# Reshaping a minibinder against a DUF1579 protein

A lone tryptophan sat among the strands and loops of the binding site on the target, a DUF1579 domain-containing protein from a Deltaproteobacteria bacterium.

Target sequence: MSDRRALMTAHEAEAALARLNFVLGEWRIVGRLHEAPVTGICAARRALNGAFVEVHEQVYGASGELEYEDLCVYAYNEQYHELEVHQFTAPSSHAAFLALALESGPGVRWAPRTTLAPLVRLQPHESGVGFTEEVWHADSPTADVYLRFLPR

Starting minibinder, 70 residues: WRRLRKNGKVSDEDFQEFWDIINAYGYQGRELTEEEIALIRRVYKEEYGYSDELVEESFARLFEFRASRR

This is the structural model for those sequences.
Amino acid sequence: MSDRRALMTAHEAEAALARLNFVLGEWRIVGRLHEAPVTGICAARRALNGAFVEVHEQVYGASGELEYEDLCVYAYNEQYHELEVHQFTAPSSHAAFLALALESGPGVRWAPRTTLAPLVRLQPHESGVGFTEEVWHADSPTADVYLRFLPR
Amino acid sequence: WRRLRKNGKVSDEDFQEFWDIINAYGYQGRELTEEEIALIRRVYKEEYGYSDELVEESFARLFEFRASRR
């Protein structure tokens, strides 16, 4: 019984994490934080024998200064049967725990389960090349952050 | 961090403290003080521009999330 449950849980976790396969790889970033143009780099991979998806972003402003750097670790939560993301951000050492909502179409959306905003959407680009990340806040008619991830 | 900001009207320190408090309460079960509740409300109002209705809805979501973790 416990061996079969463990196999079913591992299958569920793999299926959930596979929803993020489109972000795996090494990317260059172009886009904006609000009105400010930015560039950057991203590396995403399976980590710890495939148990996690690890995404590392470094984003720079027009002057070349680091606007932000973070590490997001996506994990399957077996208790709630859902993906969640753990975000580690410089200069802060604090982790933010955020839940993912899986979409019926391509991509994923995640929002903090503890508050209404922000909402983050990761979606394969319509062209079939790379993906986008958008950040939305409540009642905003447009995304406050738009990042395009392109092959390096 | 910057991608999670809206208005930039609260300090970086208060913005970090907002998330620290919400996570400590939501995931770790530590009770909120009156000062912490006031900070959370201020971040909702000033940083995110929430109406009073959205502030109360956001607190309700936080409390429901904490209850679901027990």

Every structure here was computed, and every verdict on binding was a prediction from a modelled interface, never a measurement. A script chose the swaps and built each mutant on the best design so far, the current lead. The binder met the target with an N-terminal loop and three helices.

## 1. Asparagine in place of Glu57, serine in place of Arg61

Both residues lay on the binder's third helix. Glu57 rested against the target's Leu116, while Arg61 stretched along the target loop from Arg113 to Leu116. With both swaps made, the binder was predicted to bind about as before, and the starting design stayed the lead.

Asn57 only grazed the target's Leu116, but Ser61 still leaned on it and the binder's Ser58 joined in. Neither long side chain seemed essential.

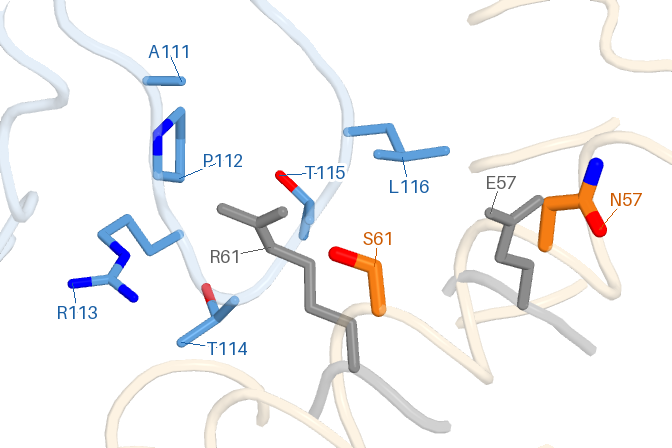
Serine in place of Arg61 and asparagine in place of Glu57 beside target Ala111 to Leu116, with old side chains gray, new ones orange and target residues blue. In every panel, a dashed line is a polar contact in that particular model; some don't hold up in repeat predictions, and the text doesn't count them.

## 2. Phenylalanine in place of Tyr27, asparagine in place of Arg61

Tyr27, on the binder's first helix, lay against the target's Phe97, and Arg61 covered the target's Arg113 to Leu116. As a result of these swaps, predicted affinity decreased, and both were dropped.

The mutant could not be placed reliably, leaving no contacts to interpret. Serine had been tolerated at binder position 61, which cast some suspicion on the lost tyrosine hydroxyl, but neither swap was tested alone.

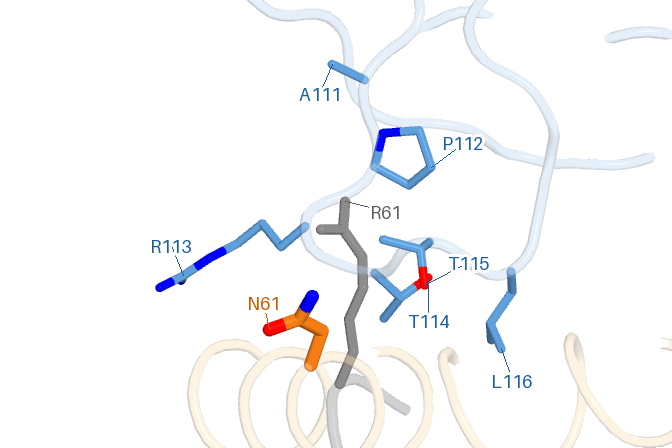
Asparagine in place of Arg61, beside target Ala111 to Leu116.

## 3. Asparagine in place of Tyr44, tyrosine in place of Arg61

From the binder's second helix, Tyr44 touched and hydrogen-bonded to the target's Thr115, within the stretch that Arg61 covered. In predicted binding, this mutant roughly matched the current lead and was not kept.

Asn44 scarcely reached the target's Thr115, while Tyr61 lay across Thr115 and Leu116. The hydrogen bond from Tyr44 looked dispensable in this combination.

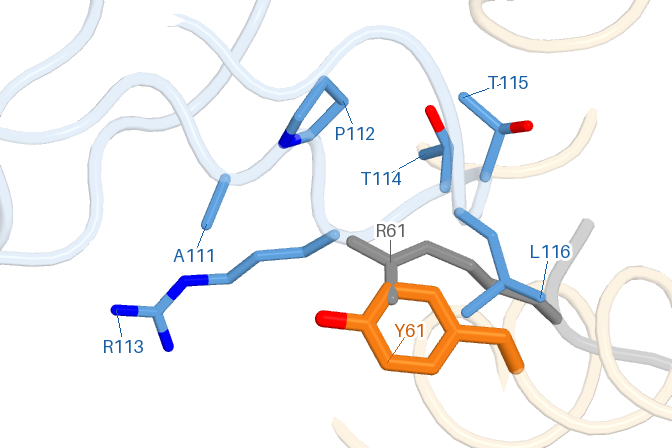
Tyrosine in place of Arg61, beside target Ala111 to Leu116.

## 4. Threonine in place of Tyr44, tyrosine in place of Arg69

Tyr44 held the target's Thr115. Arg69, at the end of the binder's third helix, touched the target's Tyr80 and sat near the like charge of its Arg113. Modelled affinity was similar to that of the current lead, which stayed.

Tyr69 hydrogen-bonded to the target's Arg113, and Thr44 settled against its Leu116. Any relief of charge repulsion may have been offset by packing lost elsewhere along that loop.

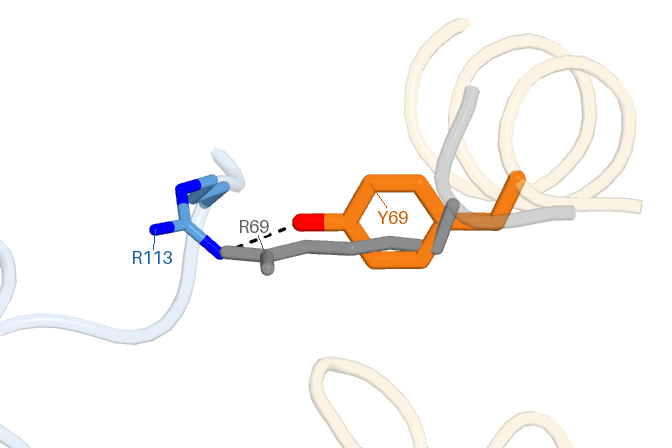
Tyrosine in place of Arg69 near target Arg113, with the old binder laid onto the new pose.

## 5. Aspartate in place of Ser58

Ser58, on the binder's third helix, only brushed the target's Thr114, Thr115 and Leu116. Predicted binding deteriorated, and the serine stayed.

No dependable pose emerged. One plausible reason was the cost of stripping water from a carboxylate beside three uncharged side chains.

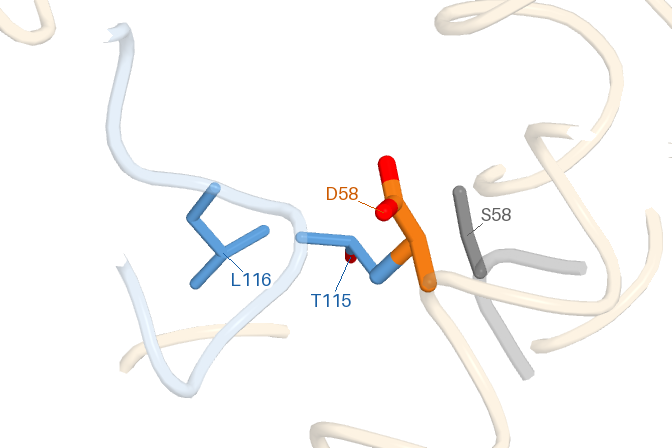
Aspartate in place of Ser58, near target Thr115 and Leu116.

## 6. Phenylalanine in place of both Trp1 and Leu4

In the binder's N-terminal loop, Trp1 touched the target's Thr89, while Leu4 met its Pro118 and made a backbone hydrogen bond to its His137. After the swaps, the binder was expected to hold the target more tightly, and this mutant became the current lead.

Phe1 made only glancing contact. Phe4 kept the leucine's interactions and also reached the target's Gln87 and Trp110, the site's tryptophan. An aromatic ring would suit that surface, though the gain could only be assigned to the pair.

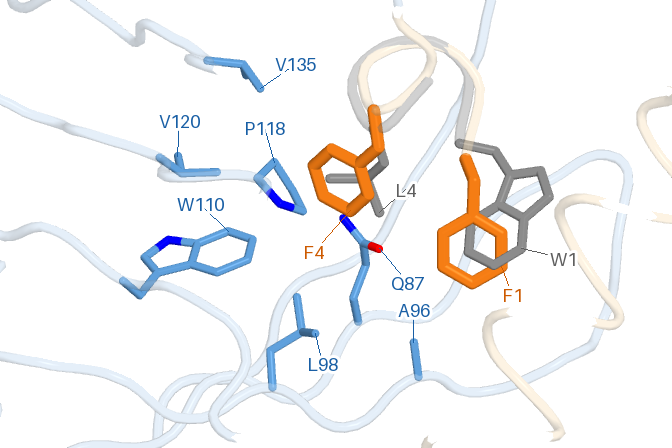
Phenylalanine in place of Leu4 and Trp1, with target residues including Gln87, Trp110 and Pro118.

## 7. Aspartate in place of Asn23

In the new lead, Asn23 of the first helix just skimmed the target's Thr114. Once aspartate was installed, the binder was predicted to bind more loosely, and the swap was discarded.

Asp23 found no steady partner. The pose shifted, and the binder's Arg3 lost its hold on the target's Glu57 and Tyr68, so the cost may have been paid far from the swap.

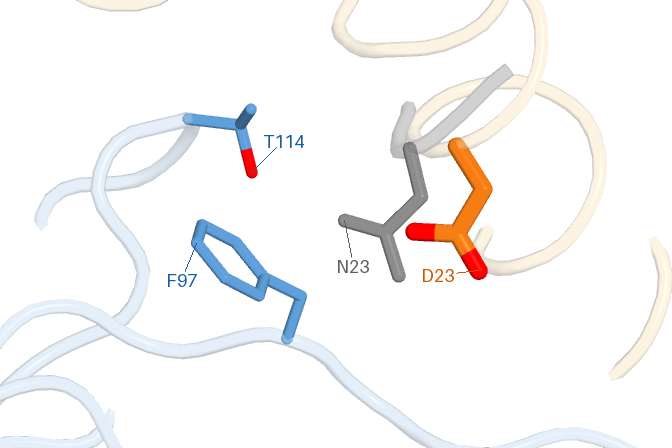
Aspartate in place of Asn23, near target Phe97 and Thr114.

## 8. Phenylalanine in place of both Tyr50 and Leu62

Tyr50, in the loop before the binder's third helix, touched the target's Ala138, and Leu62, on that helix, touched the target's Thr114. Computed affinity fell sharply as a result of the swaps, and neither was kept.

The mutant's placement was too uncertain to read. Losing the hydroxyl, crowding the target loop with a ring, or both could have been responsible.

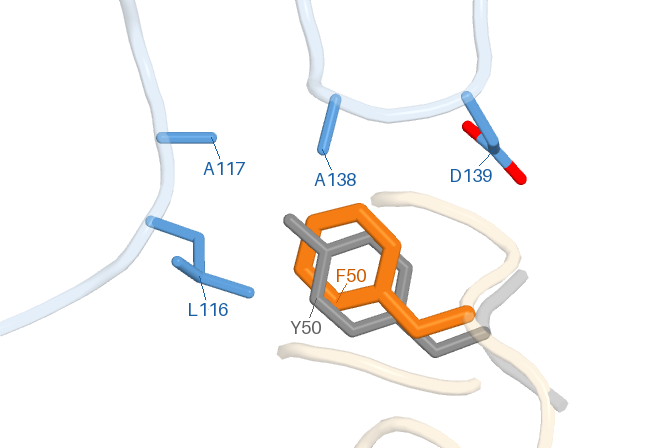
Phenylalanine in place of Tyr50 near target Leu116, Ala117, Ala138 and Asp139, with the mutant laid onto the earlier design's pose.

## 9. Asparagine in place of Ser58

The binder's Ser58 now made faint contact with the target's Thr114 and Leu116. The mutant stood about level with the current lead in predicted binding, and serine was retained.

Asn58 pressed against the target's Leu116 and hydrogen-bonded to its backbone, while several contacts with its Thr115 disappeared. Since asparagine is about the size of aspartate, charge was the likelier trouble in mutant 5, although that was built on a different lead.

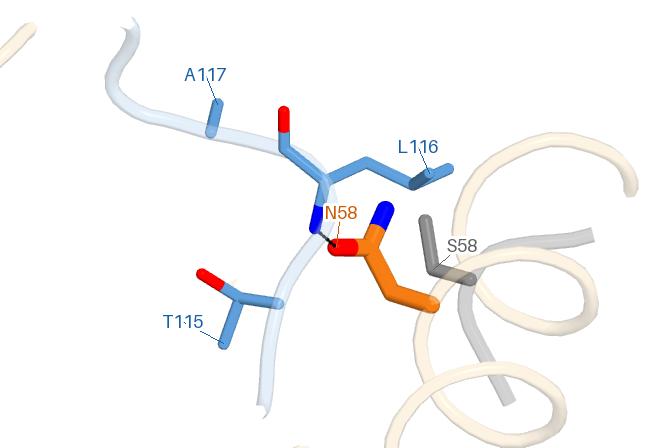
Asparagine in place of Ser58, beside target Thr115, Leu116 and Ala117.

## 10. Leucine in place of Arg3, methionine in place of Gln16

The binder's Arg3 formed salt bridges with the target's Glu57, Asp70 and Glu133, and both touched and hydrogen-bonded to its Tyr68. Gln16, on the first helix, grazed the target's Ser92. Predicted affinity was lower than that of the current lead, which was kept.

Leu3 met the target's Tyr68, Val135 and Val145, and Met16 met its His94. In this pose, the added packing probably failed to repay the loss of the acidic cluster's positive partner, though the two swaps were not separated.

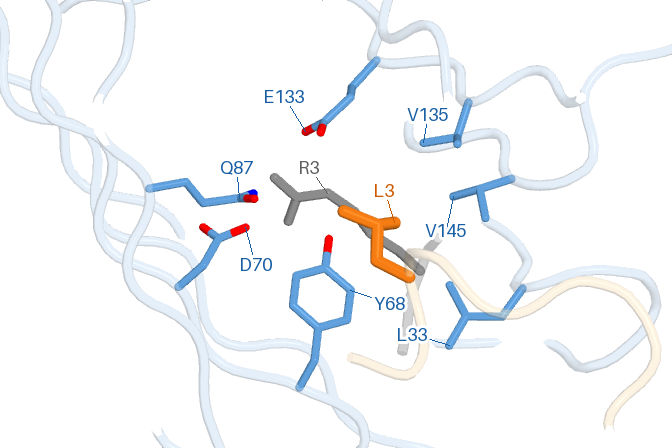
Leucine in place of Arg3, among target residues including Tyr68, Asp70, Glu133, Val135 and Val145.

## 11. Alanine in place of Arg2

Arg2, in the binder's N-terminal loop, made a salt bridge with the target's Glu67. Modelled binding improved, and the alanine was carried forward.

The pose shifted. Ala2 touched the target's Val120 and made backbone hydrogen bonds to its Tyr68, Gln87 and Glu133. The binder's Phe1 now reached the target's Val23, Val55 and Tyr74, while Arg3 gave up salt bridges to the acidic cluster. A small side chain apparently let the main chain draw close to the strands, which seemed worth more than the lost ion pairs.

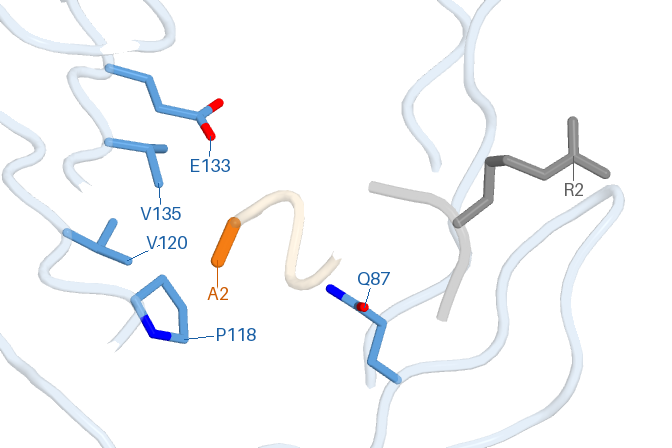
Alanine in place of Arg2 near target Gln87, Val120 and Glu133, with the old binder laid onto the new pose.

## 12. Tyrosine in place of Arg3

After that shift, the binder's Arg3 only leaned on the target's Tyr68 and made a backbone hydrogen bond to its His137. With tyrosine, the binder was predicted to grip far more tightly, and this mutant became the current lead.

Tyr3 kept both interactions and added the target's Leu33, His34 and Val145. Unlike in mutant 10, the arginine had no salt bridges to lose, and a broad ring probably suited its largely nonpolar surroundings better.

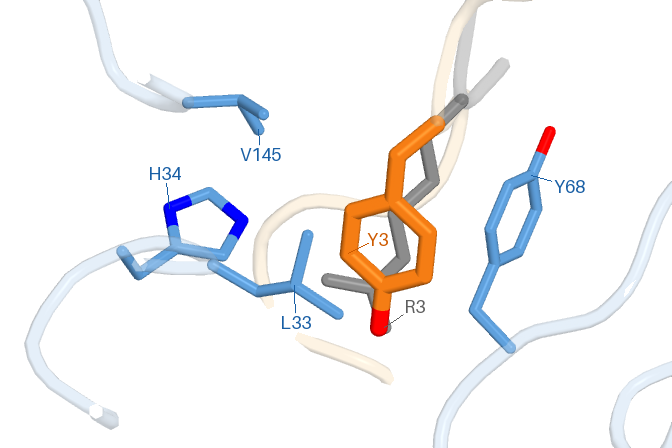
Tyrosine in place of Arg3, among target Leu33, His34, Tyr68 and Val145.

## 13. Valine in place of Ala2

The binder's Ala2 sat against the target's Trp110, with backbone hydrogen bonds to Tyr68, Gln87 and Glu133. With valine in, the binder was predicted to bind more loosely, so alanine stayed.

Val2 added contact with the target's Pro118 but lost the bond to its Glu133, and the binder's Phe1 lost backbone bonds to the target's Asp70 and Gln87. The branched side chain likely nudged the main chain out of position.

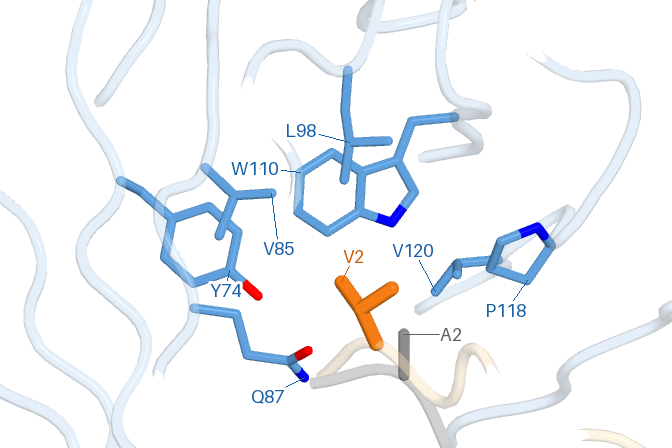
Valine in place of Ala2, near target residues including Gln87, Trp110 and Pro118.

## 14. Glutamine in place of Ile22

Ile22, on the binder's first helix, rested on the target's Thr114 and Thr115. Predicted affinity decreased with the swap, and isoleucine was retained.

Gln22 hardly reached either threonine, and the binder's Phe18 also lost the target's Thr115. A compact nonpolar side chain probably fitted this loop better than a flexible amide.

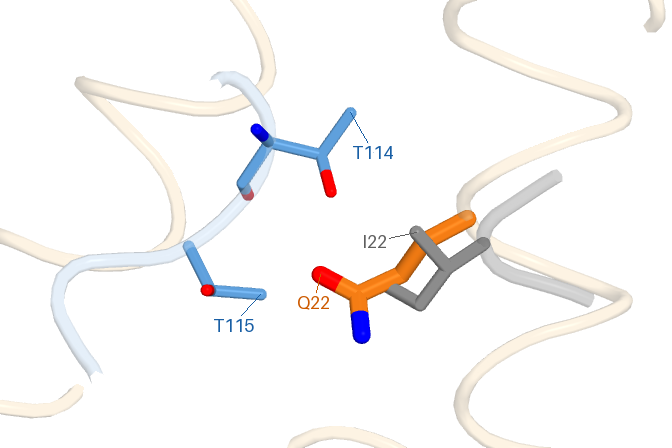
Glutamine in place of Ile22, beside target Thr114 and Thr115.

## 15. Histidine in place of Phe1

The binder's Phe1 nestled among the target's Val23, Val55, Tyr74, Leu122, Phe131, Glu133 and Phe149. This mutant fell far short of the current lead in predicted binding and was set aside.

His1 kept most of those neighbours and hydrogen-bonded to the target's Glu57 and Glu133, but lost its Val23 and a backbone bond to its Gln87. The new bonds presumably could not pay for putting a smaller, polar ring in a mostly hydrophobic pocket.

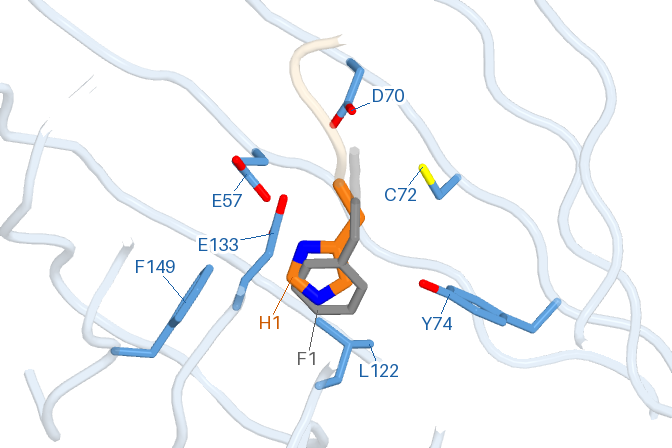
Histidine in place of Phe1, among target residues including Glu57, Tyr74, Leu122, Glu133 and Phe149.

## 16. Tyrosine in place of Leu62

Leu62, on the binder's third helix, touched the target's Thr114. Computed binding deteriorated greatly, and the leucine stayed.

Tyr62 still touched that threonine, so the local contacts did not explain the drop, though elsewhere the binder's Tyr3, Lys6 and Phe18 lost interactions. Together with mutant 8, this suggested that an aromatic ring here disturbed how the binder sat.

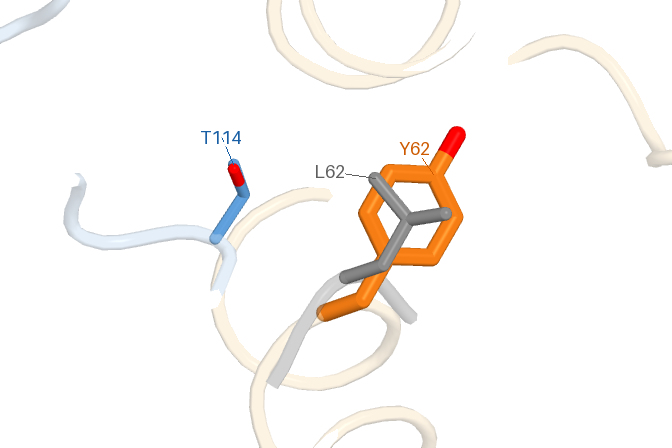
Tyrosine in place of Leu62, beside target Thr114.

## The best design and what the target favored

Mutant 12 was the best overall, with a confidently modelled interface and far better predicted binding than the start. It carried phenylalanine in place of Trp1 and Leu4, alanine in place of Arg2, and tyrosine in place of Arg3.

Final sequence: FAYFRKNGKVSDEDFQEFWDIINAYGYQGRELTEEEIALIRRVYKEEYGYSDELVEESFARLFEFRASRR

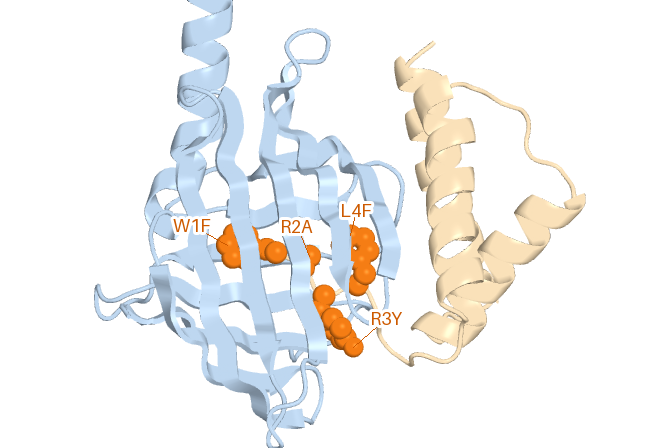
The final complex, with the target pale blue, the binder pale orange and side chains that differ from the start as orange spheres.

Above all, the predictions favored an aromatic N-terminus with its backbone hydrogen-bonded to the target's strands. That meant phenylalanine at binder position 1 for the hydrophobic pocket, a small alanine at 2 and, once that alanine was present, tyrosine at 3. Phenylalanine at 4, never tested alone, covered the target's His94, Leu98 and Pro118.

On the helices, the predictions favored aliphatic side chains, the binder's Ile22 and Leu62, against the target loop around Thr114. Binder positions 44, 57, 61 and 69 tolerated some paired swaps without gain. The changes to avoid, by the same predictions, were a polar ring at position 1, branching at 2, an amide at 22, a negative charge at 23 or 58, and an aromatic ring at 62.